# Minibinder mutations against a Cytophagales VapC toxin

The target is a type II toxin-antitoxin system VapC family toxin from Cytophagales.

Target sequence: MTLMRLWMISRTICKCMKYLLDMHVLLWLLEDDTLIPVETLINLKKPVNRLSVSIVSIWEIGIKQSLGKLSLTRSIQDIINELPNLSIALMPILPTHIIELTKLPFHHHDPFDRLLIAQSLSEGLTVVSKDAYFPLYSISVKWK

Starting binder sequence: NKSKEDYLSKEEIKKRFKKAFKEFLKENPNPSYSDLFDFYMDFLNEVKDDIDDDDLDSTLGDLLILMFTLYFQ

Computed backbone of the complex, before any changes:
Amino acid sequence: MTLMRLWMISRTICKCMKYLLDMHVLLWLLEDDTLIPVETLINLKKPVNRLSVSIVSIWEIGIKQSLGKLSLTRSIQDIINELPNLSIALMPILPTHIIELTKLPFHHHDPFDRLLIAQSLSEGLTVVSKDAYFPLYSISVKWK
Amino acid sequence: NKSKEDYLSKEEIKKRFKKAFKEFLKENPNPSYSDLFDFYMDFLNEVKDDIDDDDLDSTLGDLLILMFTLYFQ
């Protein structure tokens, strides 16, 4: 086996994915990961893959929990404190994300979803979400 | 059991938010994410009963986008 073929095989086997989790996938990972398709969950747990959650999703959890629209056993602080244990990075909102958002077509009207889509485009991420609207945008989506 | 006429329009909510947030920034020129969250929740708690439940999620997200749009100006 030549060095060229070994290099090509290594790149194929060790593909590193960069995932942006939506709010629901984050909560399922924390509370009941049986709600995530087995193949998707296997990919999320590979050490080579990088997981991120947006501060937008943390904020959405905090708002909805405070309004009684989301029932959780954990506080928002507990969720934030658990992220390192799951090797999930917390992604900030940047001006480039807002600029990208202004360019998005309106396939649907969910502003939290649209902000995540803008972040995924700006940062080159694959969104992990069950939401059927995400595939309508020109982004990479993992759900299966 | 409010009727549709008893709720504030999304445009009126956004208008009030924009005014309040610009005043907040004058008093707090370098807010942390925690400061922004506290402002957002204080505003929302003042108006939540005036928002139609059918519009609540879209209004929450629209206000978040408006806030960061103004913040990054």
């Amino acid at each position: 086996m030549t060095l060229m073929r070994l290099w090509m095989i290594s790149r194929t086997i060790c593909k590193c994915m960069k995932y942006l989790l939506d709010m629901h996938v984050l909560l399922w990972l924390l509370e009941d990961d049986t709600l995530i398709p087995v193949e998707t969950l296997i990919n999320l747990k590979k050490p080579v893959n990088r997981l991120s959650v947006s501060i937008v999703s943390i904020w959405e959890i905090g708002i909805k929990q405070s309004l009684g629209k989301l029932s959780l056993t954990r506080s928002i602080q507990d969720i934030i404190n658990e992220l390192p244990n799951l090797s999930i990075a917390l992604m900030p909102i940047l001006p480039t994300h807002i600029i990208e958002l202004t360019k998005l077509p309106f396939h649907h009207h969910d502003p939290f979803d649209r902000l995540l889509i803008a972040q995924s485009l700006s940062e080159g991420l694959t969104v992990v979400s069950k939401d059927a609207y995400f595939p309508l945008y020109s982004i990479s989506v993992k759900w299966k | 059991n409010k009727s549709k006429e008893d709720y504030l329009s999304k445009e009126e909510i956004k208008k009030r938010f924009k005014k309040a947030f610009k005043e907040f920034l004058k008093e707090n020129p370098n807010p942390s994410y925690s400061d922004l969250f506290d402002f957002y929740m204080d505003f929302l708690n003042e108006v939540k009963d005036d928002i139609d439940d059918d519009d609540l999620d879209s209004t929450l997200g629209d206000l978040l986008i408006l806030m960061f749009t103004l913040y990054f100006q």

All structures and binding effects described here are computational predictions rather than measurements.

## Design 1: Y33→M + L56→Q

In the starting binder, Y33 rests against target I55 and P92 and hydrogen-bonds to the target I93 backbone, while L56 grazes target L67 and K69. Y33→M + L56→Q is predicted to leave binding about unchanged. Binder M33 only brushes target W59, but Q56 meets target L67 and hydrogen-bonds to K69, possibly offsetting the loss. The starting binder remains the running best.

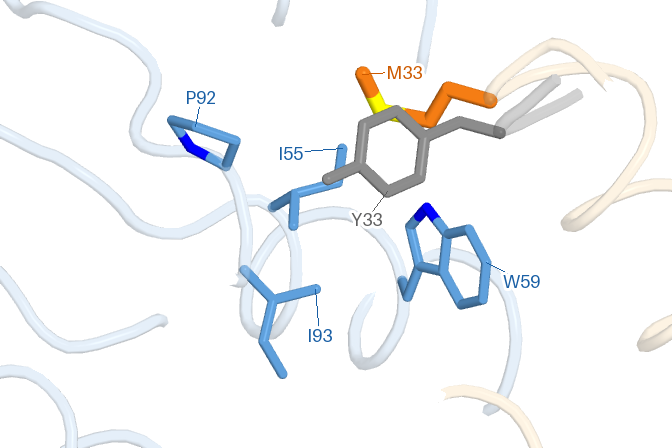
Y33→M near target I55, W59, P92 and I93, with the old side chain gray, the new one orange and target residues blue. Throughout, dashed lines are the polar contacts of just the one model drawn; the discussion ignores those that don't recur across predictions.

## Design 2: L64→I + F68→G

Binder L64 lies against target W59 and F112, and F68 against target W59 and I93. The pair of mutations is computed to be strongly unfavorable. Binder I64 keeps the leucine's partners, whereas G68 makes no lasting contact. Glycine probably leaves a hydrophobic cavity and may also loosen the helix.

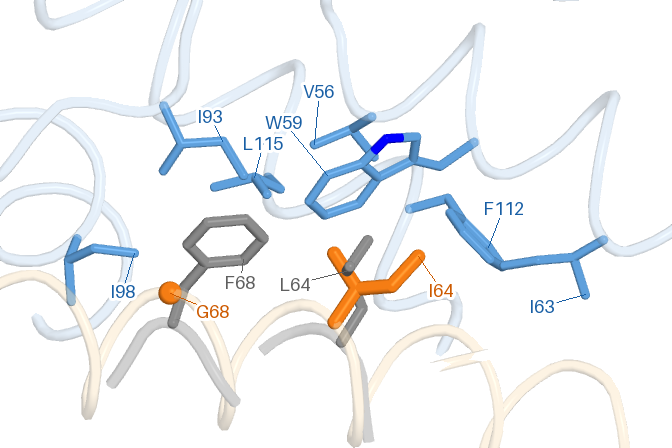
L64→I + F68→G near target W59, I93 and F112.

## Design 3: L36→M + F72→Y

Binder L36 contacts target W59, and F72 covers target I93, L94, P95 and I98. The computed effect is roughly neutral, so neither mutation is kept. Binder M36 still meets target W59. Binder Y72 gives up target I98 but hydrogen-bonds to the I93 backbone, perhaps an even trade.

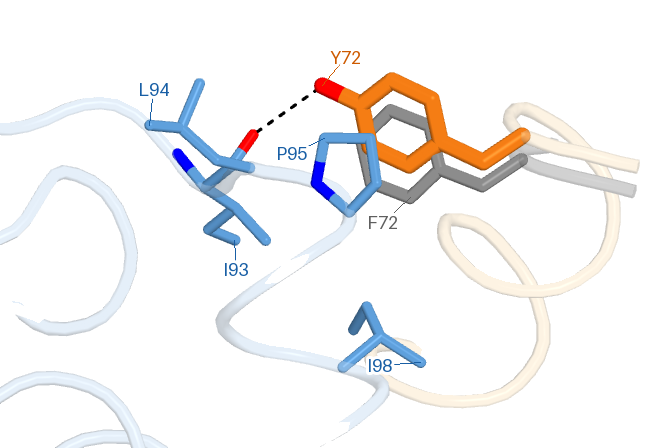
F72→Y beside target I93, L94, P95 and I98.

## Design 4: L36→F + F72→Y

Binder L36, on target W59, now becomes phenylalanine, while F72, on target I93–P95 and I98, again becomes tyrosine. This combination is predicted to boost binding and becomes the running best. Binder Y72 repeats its backbone hydrogen bond, F36 sits against target W59, and L64 additionally reaches target L115. Only position 36 differs from design 3, suggesting that a rigid ring suits the tryptophan better than a flexible methionine does.

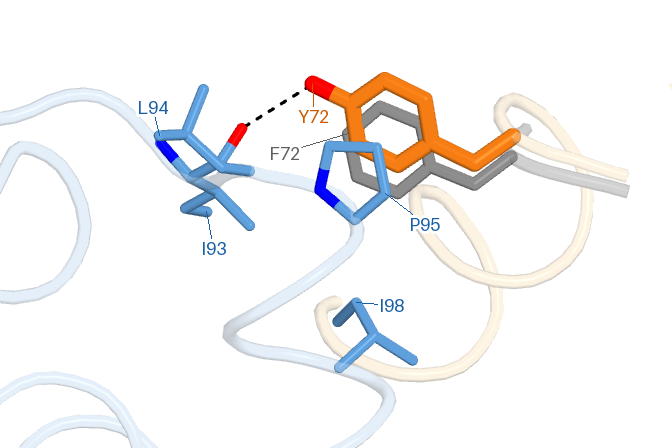
F72→Y with target I93, L94, P95 and I98.

## Design 5: D42→S + L64→I

Binder D42 has no persistent target contact, while L64 touches target W59, F112 and L115. Predicted binding is essentially unaltered, and the running best stands. Binder S42 also stays off the target, and I64 keeps target W59 and F112 but not L115. Isoleucine's apparent tolerance here points to F68→G as the main liability in design 2.

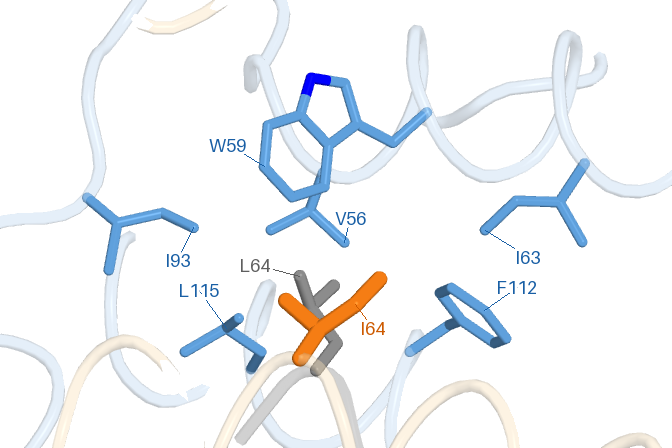
L64→I near target W59, F112 and L115.

## Design 6: Y40→W + Y72→I

Binder Y40 contacts target W59 and I63, and Y72 spans target I93–P95 with its backbone hydrogen bond. Changing both is predicted to diminish binding sharply. Binder W40 retains the tyrosine's partners, but I72 reaches only target P95. The shorter side chain, unable to hydrogen-bond, is a plausible cause, although the bulk of W40 may contribute.

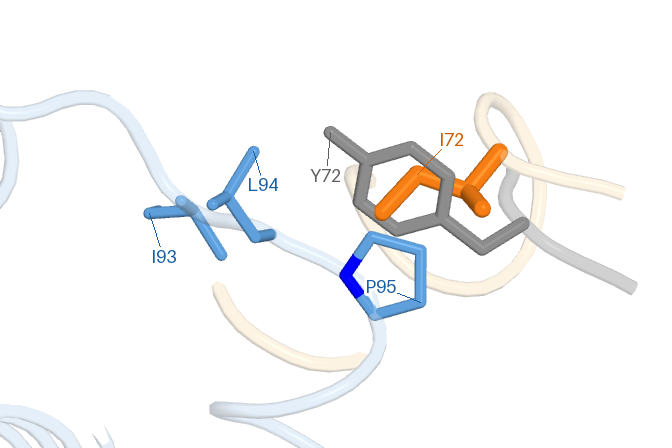
Y72→I beside target I93, L94 and P95.

## Design 7: Y40→F + G61→A

Binder Y40 leans on target W59 and I63, while G61 just skims target P111 and F112. These mutations are computed to be highly unfavorable. Binder F40 loses target W59, and A61 presses on target P111. Binder L60 separates from target F112, and I65 from target P111 and L115. The added methyl may wedge the surfaces apart, but its effect cannot be separated from the loss of the hydroxyl.

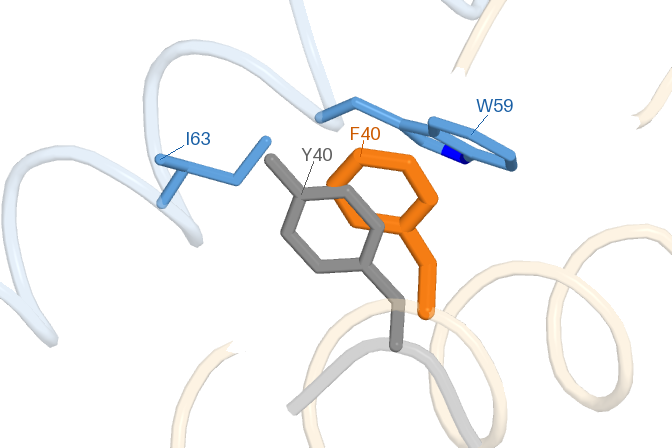
Y40→F near target W59 and I63.

## Design 8: Y33→T + L44→Q

Binder Y33 touches target I55 and P92 and bonds to the I93 backbone, and L44 touches target L67. Predicted binding holds about level, so the running best is retained. Binder T33 keeps only target I55, while Q44 hydrogen-bonds to target S66 and binder D57 forms a salt bridge with target K69. As in design 1, new polar contacts may compensate for the missing tyrosine.

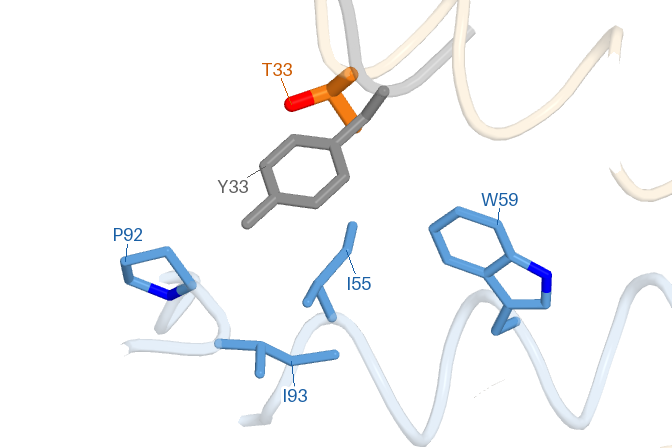
Y33→T near target I55, W59, P92 and I93.

## Design 9: Y40→W + I65→Y

Binder Y40 adjoins target W59 and I63, and I65 fits among target L101, P111 and L115. The substitutions are predicted to diminish binding greatly. The binder cannot be placed reliably on the target, so new contacts are unknown. Both replacements are larger, and either could crowd the interface.

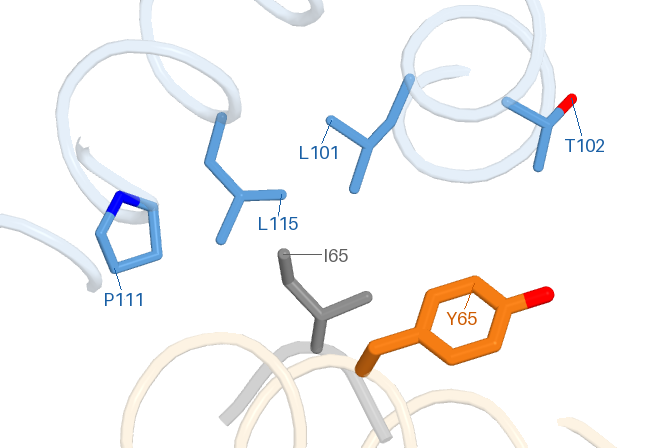
I65→Y near target L101, T102, P111 and L115.

## Design 10: L64→F + T69→L

Binder L64 meets target W59, F112 and L115, while T69 lightly touches target I98. The result is computed to be very unfavorable. Yet binder F64 adds target V56 and I93, and L69 settles against target I98, although binder I65 loses target L115. The contacts do not readily explain the decline; overpacking is one possibility.

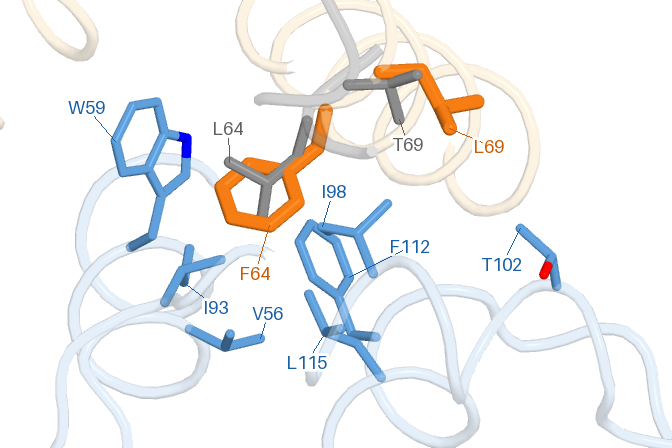
L64→F + T69→L among target V56, W59, I93, I98, F112 and L115.

## Design 11: L56→V + L64→H

Binder L56 grazes target L67 and K69, and L64 nestles against target W59, F112 and L115. A steep fall in binding is predicted. No dependable bound arrangement emerges. Burying a polar histidine among hydrophobic residues is likely costly, though valine's low helix propensity could also matter.

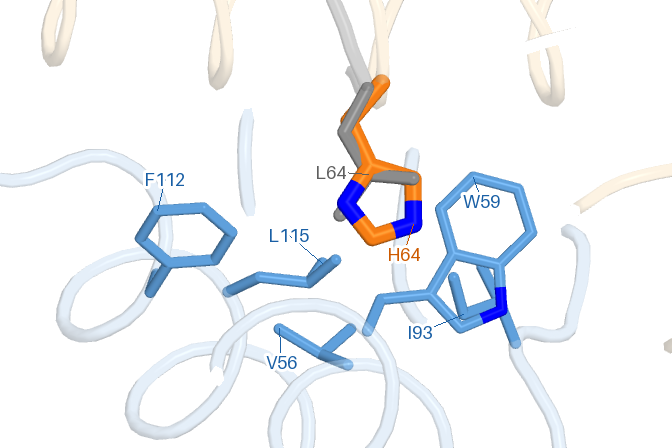
L64→H near target W59, F112 and L115.

## Design 12: D57→W + S58→V

Binder D57 makes only glancing contact with target K64, P111 and F112, as does S58 with target H109 and P111. D57→W + S58→V is predicted to boost binding substantially and becomes the running best. Binder W57 lies against target E60, I63, K64 and F112 and hydrogen-bonds to D110, while V58 rests on target P111. The indole can bury surface and donate a hydrogen bond, and it removes a negative charge near acidic target residues. Valine suits the nonpolar proline ring, so both mutations may contribute.

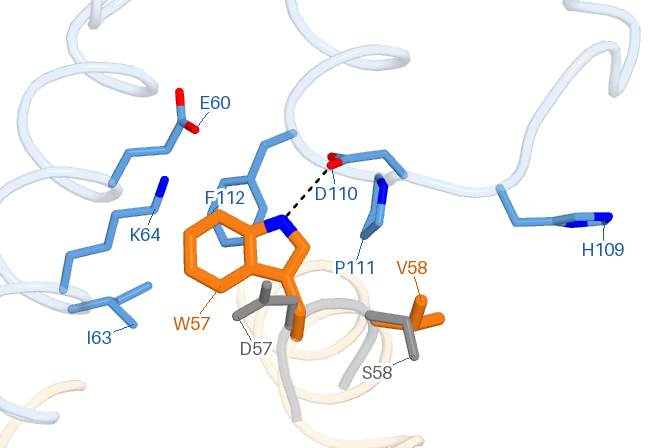
D57→W + S58→V among target E60, I63, K64, D110, P111 and F112.

## Design 13: F36→L + Y72→F

Binder F36 contacts target W59, while Y72 touches target L94 and P95 and bonds to the I93 backbone. Restoring both starting residues is computed to be unfavorable. Binder L36 keeps target W59, and F72 covers target I93–P95 and I98 without the hydrogen bond. Binder Y40 also loses target W59. Together with design 4, this supports F36 and Y72 as a pair, which stays in place.

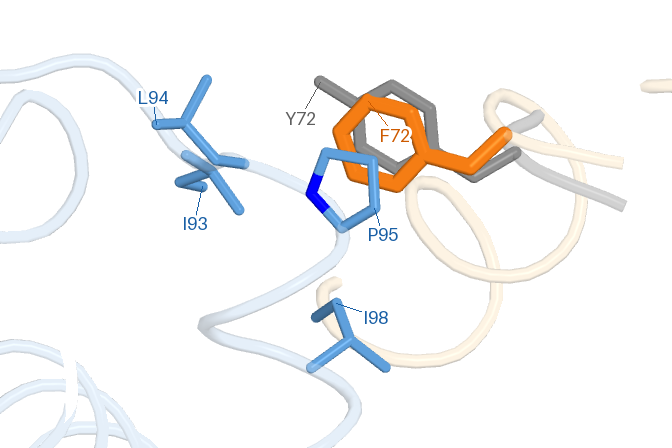
Y72→F beside target I93, L94, P95 and I98.

## Design 14: I65→V + M67→R

Binder I65 contacts target L101 and L115, and M67 lies on target W59. These mutations are predicted to diminish binding markedly. Binder V65 keeps the isoleucine's partners, but R67 scarcely reaches target W59. A charge at this hydrophobic patch is a likely penalty, and the smaller valine may also fit less snugly.

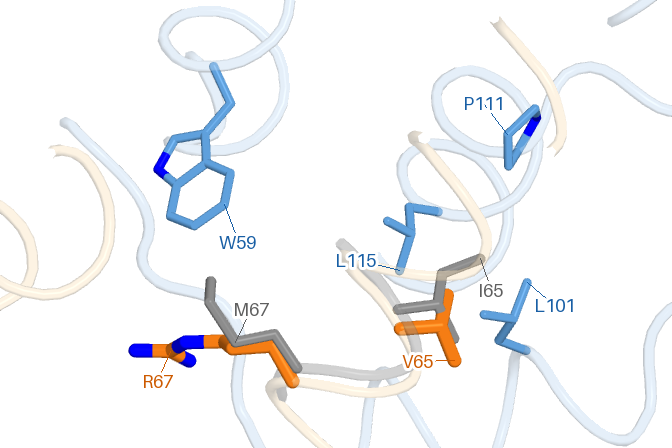
I65→V + M67→R near target W59, L101, P111 and L115.

## Design 15: D62→M + L64→M

Binder D62 brushes target P111, and L64 contacts target W59 and F112. The double methionine is computed to be strongly unfavorable. Both new residues keep the same partners, while binder K48 loses target L67 and its hydrogen bond to the S66 backbone. The local contacts offer no clear explanation.

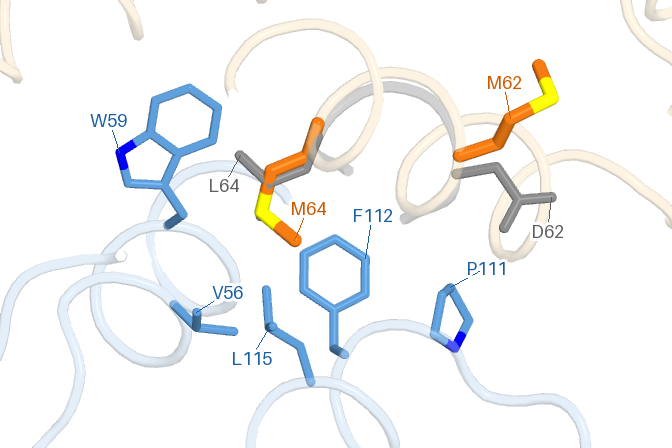
D62→M + L64→M near target W59, P111 and F112.

## Design 16: L56→F + Y72→W

Binder L56 touches target L67, and Y72 contacts target L94 and P95 and bonds to the I93 backbone. Enlarging both is predicted to diminish binding severely. Binder F56 keeps target L67, and W72 covers target I93–P95 and I98 but lacks the hydrogen bond. Binder F37, M41 and L44 lose target I76, G62 and I63, respectively, suggesting that the extra bulk shifts the binder.

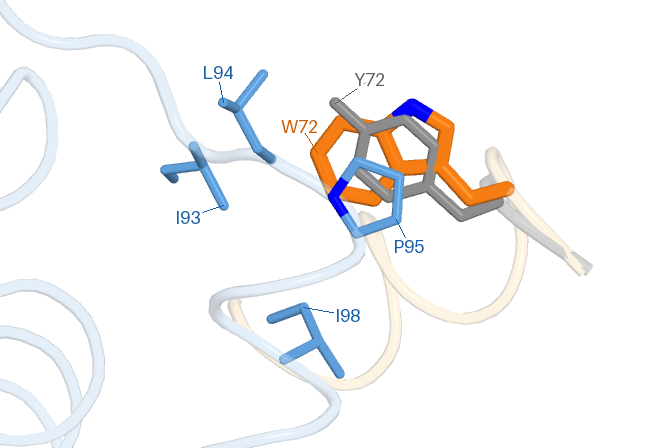
Y72→W beside target I93, L94, P95 and I98.

## Design 17: Y40→W + L64→A

Binder Y40 sits on target W59 and I63, and L64 on target W59 and F112. The combination is computed to be highly unfavorable. Binder W40 keeps the tyrosine's partners, but A64 only grazes target W59, and binder M41 loses target G62 and I63. Alanine probably leaves a gap that the larger tryptophan does not fill.

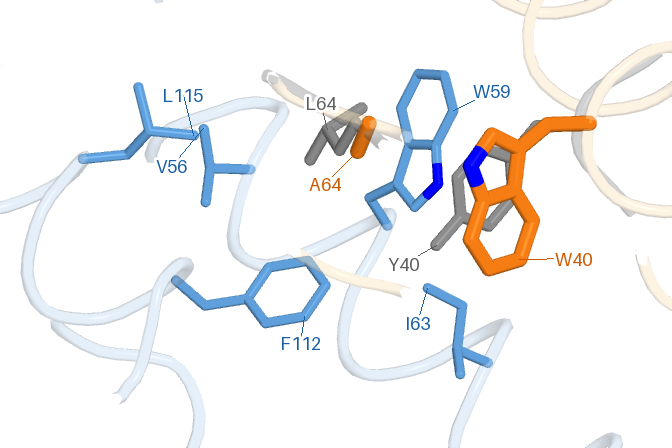
Y40→W + L64→A near target W59, I63 and F112.

## Overall best design

Design 12 is the overall best. It carries L36→F + D57→W + S58→V + F72→Y, has a confidently modelled interface, and is predicted to bind far better than the starting binder.

Final binder sequence: NKSKEDYLSKEEIKKRFKKAFKEFLKENPNPSYSDFFDFYMDFLNEVKDDIDDDDLWVTLGDLLILMFTLYYQ

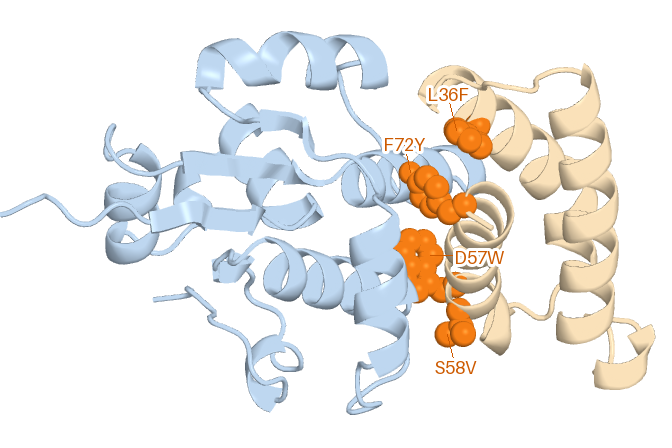
The whole final complex, with the target pale blue, the binder pale orange and side chains that differ from the start as orange spheres.

## What the target favors

The predictions favor a largely hydrophobic binder face built around target W59, which is met by F36, F37 and Y40 on the binder's second helix and L64, M67 and F68 on its third. Aromatic rings appear preferred at binder positions 36 and 68, and tyrosine at 40. Binder position 64 seems to need a branched aliphatic residue, leucine or isoleucine, while I65 covers target L101 and L115.

Around this core, the predictions favor residues that combine packing with a hydrogen bond: binder W57 reaching target D110, with V58 beside it on target P111, and binder Y72 reaching the target I93 backbone. Binder positions 33 and 44, and the noncontacting 42, appear more permissive.

The predictions argue against cavities at binder positions 64 and 68, polar or charged residues at 64 and 67, and added bulk at 40, 61, 64, 65 or 72. Because every mutation was paired with another, these single-position preferences remain inferences.